The starting design was an 87-residue minibinder that rested its first and fourth helices against a mostly helical surface of the target, the UPF0342 protein BY453_101172 from Halanaerobium.

Target sequence: MSVQDTARRLQRKLKNSDEYQNYLELRKKVMAKEGSKKMLRDYQNLMMEMQTKRMSGEELSEEDKEKLQNLQNFIEINNNVKKYLEAEYSLSKMINDIQKIIFSDIEVGIPEQELQDDTVQDDTEESN

Starting binder sequence: MKLEILIESVEYAVDYLEDENEDKEEVKKALKKLRKFVKKFPKNPNYEELISILKYLMEIAPSEESKRLIKFAIEAVEEEKEEAKKQ

Helix 1 of the binder ran from the target's Glu63 and Lys67, past Asn70, Phe74 and Asp42, to the stretch from Lys33 to Ser36. Helix 4 covered the target's Asn73, Phe74 and Ile77. All structures and binding effects described here came from a prediction model, and none was measured in a laboratory. Each mutant was built on the current lead, the best design up to that point, and compared with it.

The first substitution was S9N, in helix 1, where the binder's serine had hydrogen-bonded to the target's Asn70 and rested against Phe74. It was predicted to impair binding severely, and the model could not place the mutant with confidence. Asparagine can also form hydrogen bonds, so its extra size or different geometry may have been the obstacle.

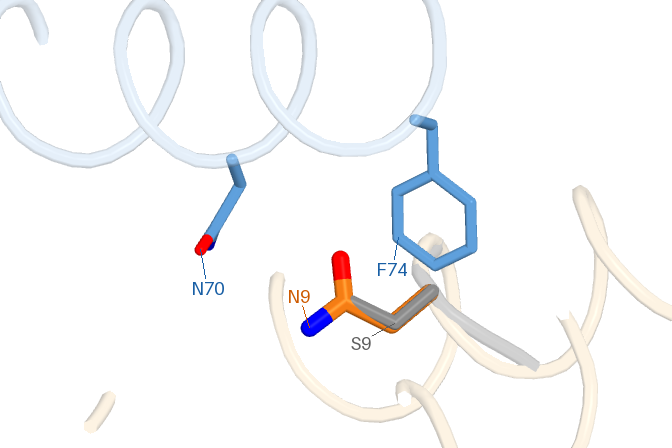
S9N beside the target's Asn70 and Phe74, with the old side chain in gray, the new one in orange and target residues in blue. Only one of the repeated predictions is pictured each time, with dashes for its possible hydrogen bonds; the text goes by what most predictions agree on, which may be fewer bonds.

E8K reversed the charge of a helix 1 glutamate that had only grazed the target's Lys67. Predicted affinity was higher. The new lysine formed a salt bridge with the target's Asp42, which probably outweighed a new like-charge approach between the binder's Arg35 and the target's Lys38. This mutant became the current lead.

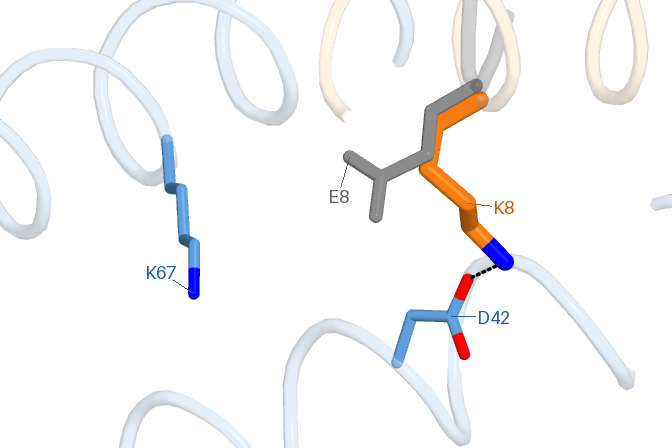
E8K with the target's Asp42 and Lys67.

I5K also put a lysine on helix 1, replacing an isoleucine that lay against the target's Glu66, Lys67 and Asn70. The mutant ranked lower and was set aside. Lysine kept only the Asn70 contact and made no salt bridge with Glu66. Charged residues have nonpolar stems, and a compact hydrophobic side chain seemed better suited to covering them.

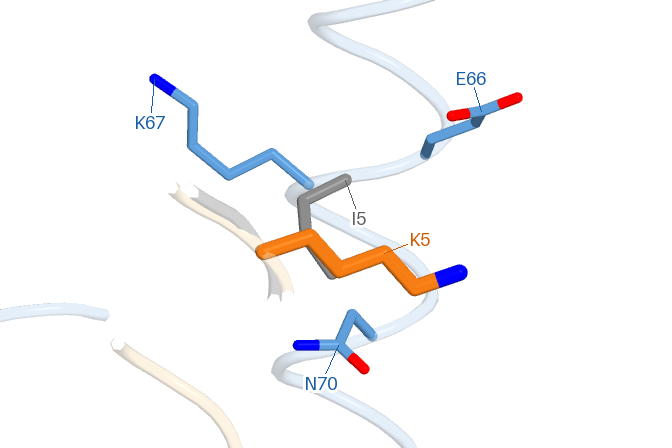
I5K with the target's Glu66, Lys67 and Asn70.

S9I exchanged the serine bonded to the target's Asn70 for a branched hydrophobic residue. It was predicted to be strongly deleterious. Isoleucine touched Asn70 and Phe74 but could not make the hydrogen bond. The binder's Ile5 lost Asn70 and its Arg68 lost Ile77, while its Met1 moved from the target's Glu63 to Glu66 and its Lys2 paired with Glu63. These scattered changes suggested that the added bulk had shifted the binder.

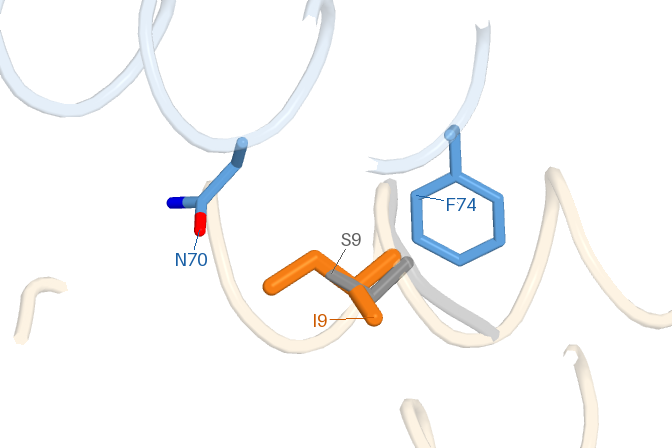
S9I with the target's Asn70 and Phe74.

At the far end of helix 1, D19R replaced an aspartate that lay against the target's Lys33 and hydrogen-bonded to the backbone of Glu34 and Gly35. Predicted affinity was far lower, and no reliable binding arrangement emerged. The first turn of a helix exposes backbone NH groups, which a carboxylate can cap. Arginine cannot accept those bonds, and it may also have been repelled by Lys33.

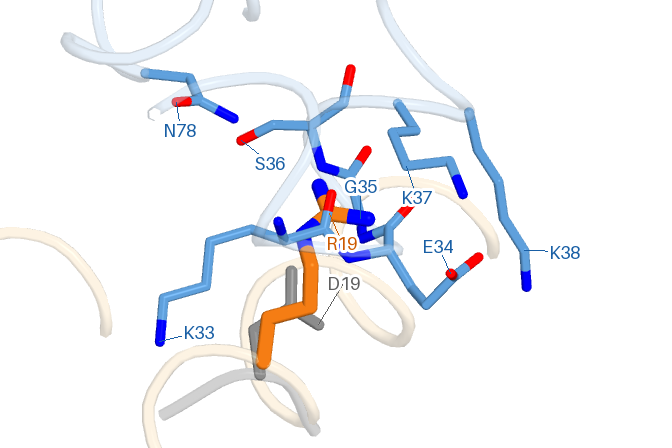
D19R laid onto the earlier design's pose, with the target's Lys33 to Lys38 and Asn78.

Y12F removed just the hydroxyl from the binder's Tyr12, which sat among the target's Met39, Asp42, Leu71 and Phe74 and hydrogen-bonded to Asp42. The loss was predicted to impair binding greatly, leaving the model unsure where the binder belonged. Since the ring remained, the bond to Asp42 was the likely missing ingredient.

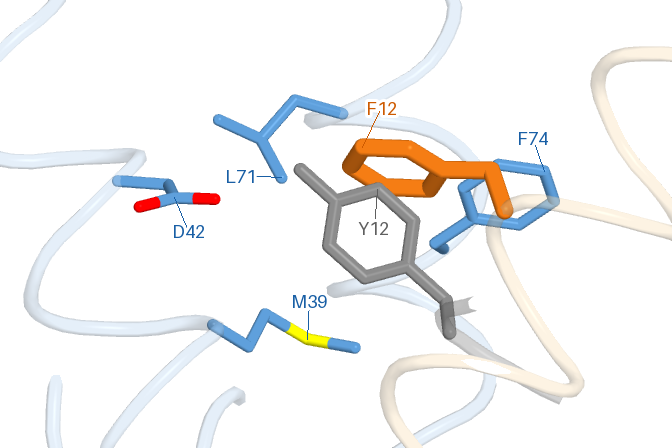
Y12F with the target's Met39, Asp42, Leu71 and Phe74.

Y12R traded the same tyrosine, with its ring packing and its bond to the target's Asp42, for a long cationic side chain. This mutant ranked far lower and had no dependable pose. Arginine could in principle pair with Asp42, but it was probably a poor substitute for an aromatic ring among Met39, Leu71 and Phe74.

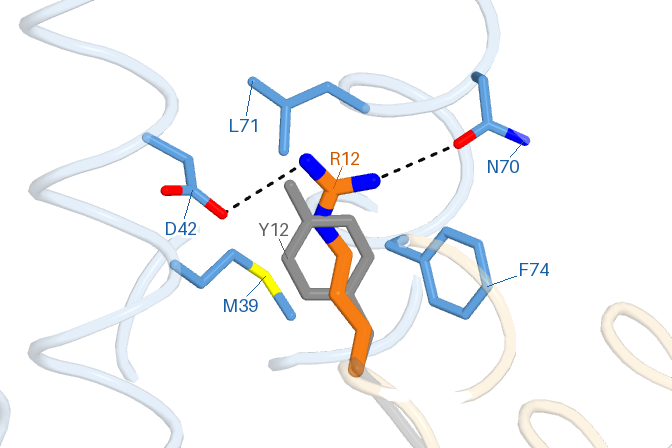
Y12R with the target's Met39, Asp42, Asn70, Leu71 and Phe74.

On helix 4, E65I replaced a glutamate that leaned on the target's Ile77 in the current lead. The substitution was predicted to be neutral and was not kept. Isoleucine merely brushed the target's Ile77 and Asn79, so the position was probably too peripheral for added hydrophobicity to pay.

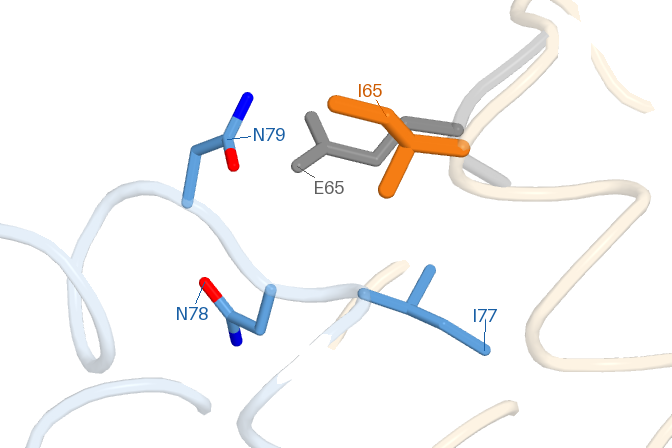
E65I with the target's Ile77, Asn78 and Asn79.

D19S put a small, uncharged polar residue in place of the binder's aspartate at the target's Lys33, Glu34 and Gly35. It was expected to hurt binding badly. Serine made only glancing contact with those residues and lost the backbone hydrogen bonds, and a new contact between the binder's Asp15 and the target's Lys38 did not compensate. Taken with D19R, this suggested a need for the carboxylate's reach and charge.

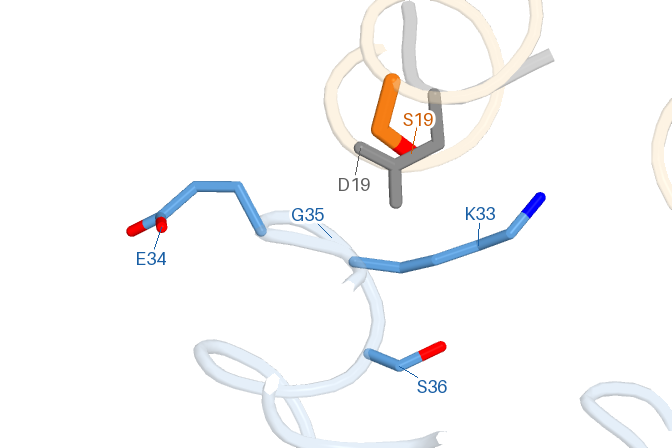
D19S with the target's Lys33, Glu34, Gly35 and Ser36.

Y12W enlarged the binder's aromatic residue that faced the target's Met39, Asp42, Leu71 and Phe74. Predicted affinity was about the same, and the current lead kept its tyrosine. Tryptophan preserved the packing and the hydrogen bond to Asp42. Its indole, like a phenol, combines a ring with a hydrogen-bond donor, whereas phenylalanine and arginine each offered only one of those features.

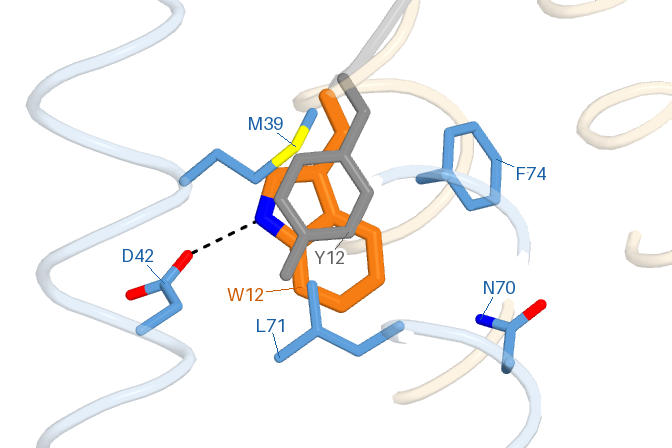
Y12W with the target's Met39, Asp42, Asn70, Leu71 and Phe74.

L69M changed a helix 4 leucine that sat on the target's Phe74 and Ile77. It was predicted to improve binding. Methionine held both contacts and also reached the target's Asn78, presumably because its longer, unbranched chain could follow the surface further. The substitution joined E8K in the current lead.

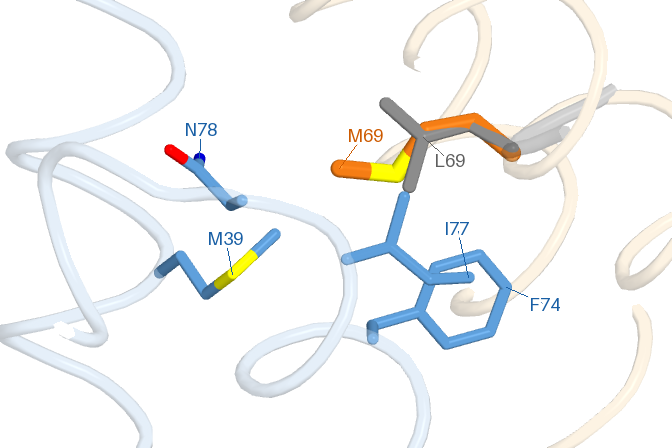
L69M with the target's Met39, Phe74, Ile77 and Asn78.

S9L placed leucine where the binder's serine met the target's Asn70 and Phe74. The mutant ranked much lower. Leucine touched both residues without the hydrogen bond. The binder's Glu4 lost its salt bridge to Lys67 and its Ile5 came away from Glu66 and Asn70, although its Lys2 paired with the target's Glu63. As with isoleucine, a larger side chain appeared to displace the start of helix 1.

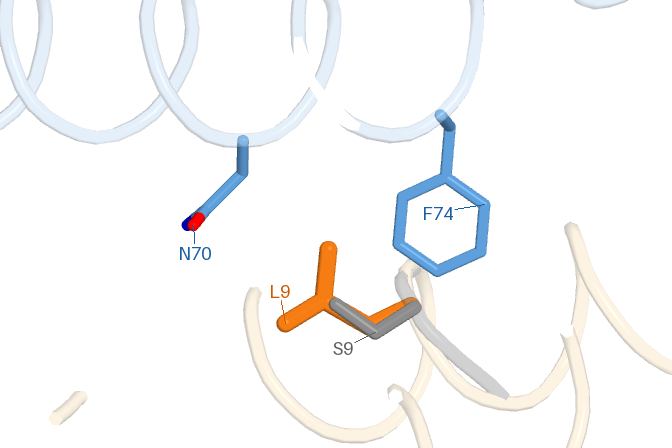
S9L with the target's Asn70 and Phe74.

E4D shortened the helix 1 glutamate that formed a salt bridge with the target's Lys67. The predicted effect was neutral, and the glutamate stayed. Aspartate scarcely reached Lys67, which implied that the bridge contributed little, as is common for ion pairs at the edge of an interface.

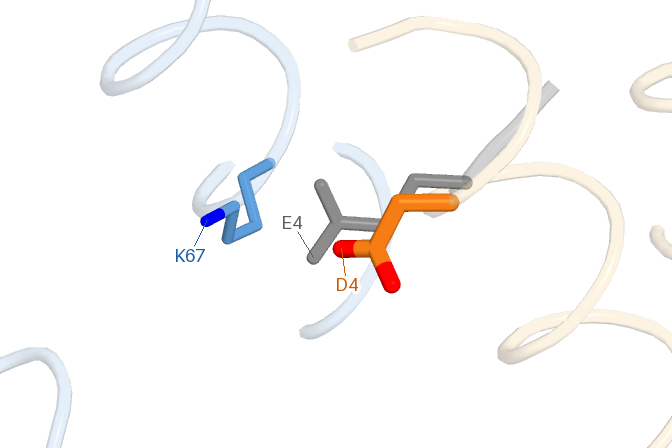
E4D with the target's Lys67.

Y12L substituted an aliphatic side chain for the tyrosine bonded to the target's Asp42 and surrounded by Met39, Leu71 and Phe74. Predicted affinity was much lower, with no trustworthy placement of the binder. Leucine has neither a ring nor a side-chain donor, so the result fitted the inference that this site needed both.

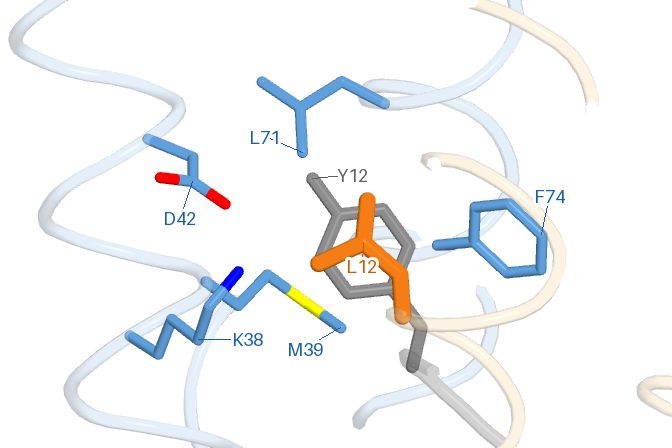
Y12L with the target's Lys38, Met39, Asp42, Leu71 and Phe74.

S9M introduced a flexible hydrophobic chain in place of the binder's serine at the target's Asn70 and Phe74. It was predicted to be deleterious, though less so than the other replacements there. Methionine touched both residues but made no hydrogen bond, and the binder's Glu4 and Ile5 lost their links to Lys67 and Asn70, respectively. Flexibility may have eased the crowding, yet all four replacements were larger than serine and all ranked lower.

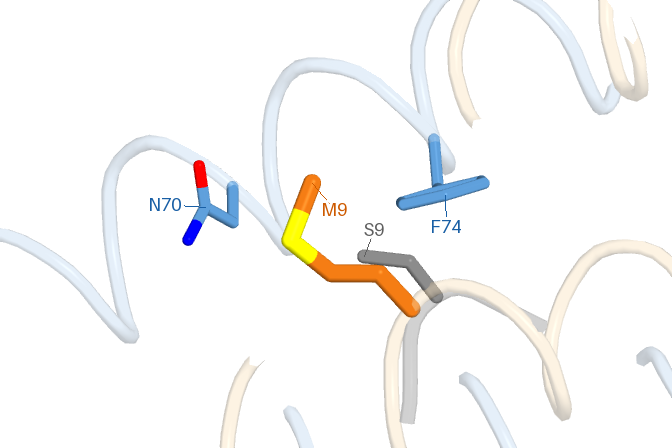
S9M with the target's Asn70 and Phe74.

In helix 4, A73K replaced a binder alanine that made only faint contact with the target's Phe74. The substitution was expected to hurt considerably, and the model found no convincing complex. A long, charged side chain may not have fitted beside Phe74, or may have disturbed the binder's own helix packing. The contacts could not distinguish these explanations.

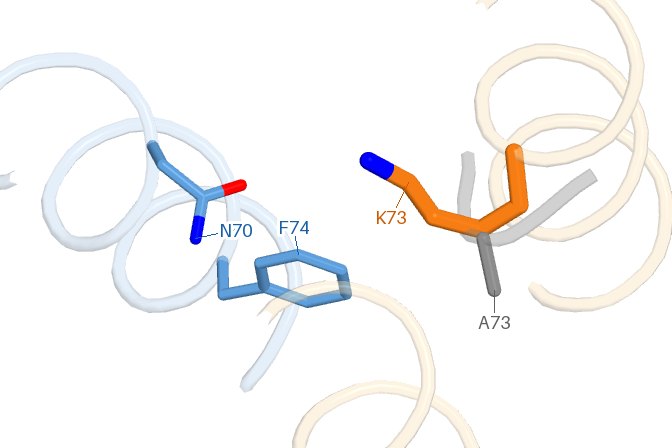
A73K with the target's Asn70 and Phe74.

F72L reduced the size of the neighbouring binder residue, a phenylalanine that touched the target's Asn73 and Phe74 in the current lead. It was predicted to be beneficial. Leucine kept both contacts and restored one with Ile77 that phenylalanine had made in the starting design. The smaller side chain may have let helix 4 settle more snugly, and it was carried forward.

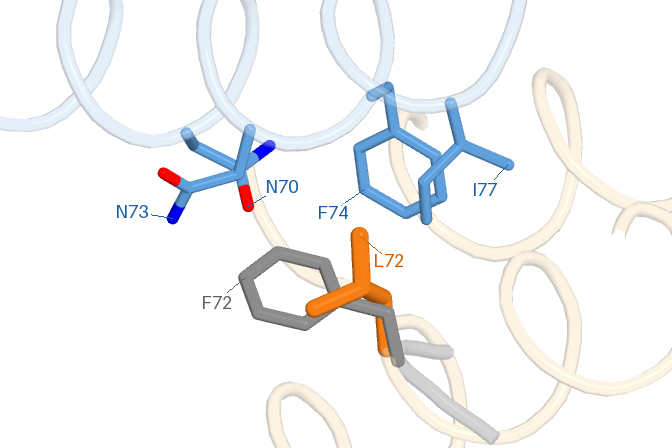
F72L with the target's Asn70, Asn73, Phe74 and Ile77.

K55R exchanged one positive residue for another on helix 3, where the binder's lysine had no lasting contact with the target. The mutant ranked about the same and was not adopted. Arginine also stayed clear of the target. The salt bridge from the binder's Glu4 to the target's Lys67 disappeared without evident cost, in agreement with E4D.

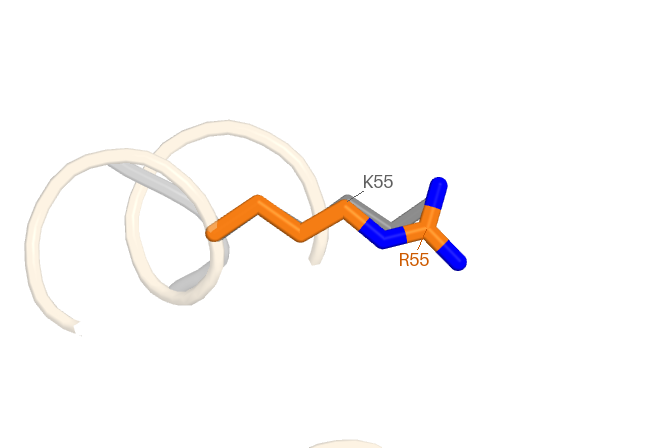
K55R, with no target residue near enough to be drawn.

The best design overall carried E8K, L69M and F72L. It ranked far higher than the starting design, and its interface was predicted with confidence.

Final binder sequence: MKLEILIKSVEYAVDYLEDENEDKEEVKKALKKLRKFVKKFPKNPNYEELISILKYLMEIAPSEESKRMIKLAIEAVEEEKEEAKKQ

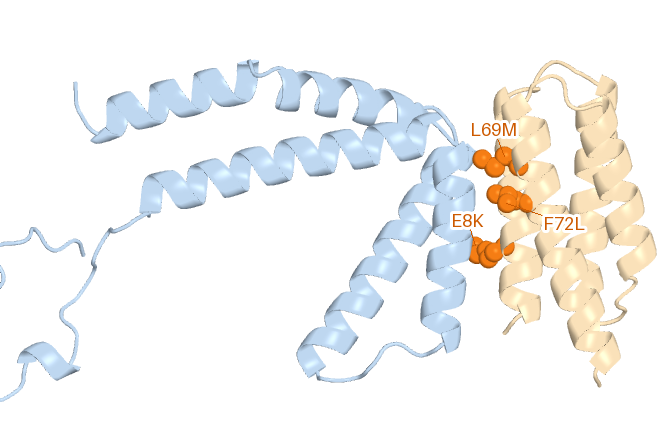
The whole final complex, with the target in pale blue, the binder in pale orange and the side chains that differ from the start as orange spheres.

Taken together, the predictions favored a binder anchored by three helix 1 residues. Position 12 needed an aromatic hydrogen-bond donor, tyrosine or tryptophan, to sit among the target's Met39, Leu71 and Phe74 while bonding to Asp42. Position 9 did best with a small serine bonded to the target's Asn70, and position 19 with an aspartate capping the backbone at Glu34 and Gly35. Around these anchors, the model preferred lysine at position 8 to pair with the target's Asp42, isoleucine over lysine at position 5, and methionine at 69 and leucine at 72 to cover the target's Phe74 and Ile77.

The substitutions tried at binder positions 4, 55 and 65 made little predicted difference. The changes the predictions argued against were added bulk at position 9, loss of either the ring or the donor at 12, loss of the carboxylate at 19, and lysine in place of Ile5 or Ala73.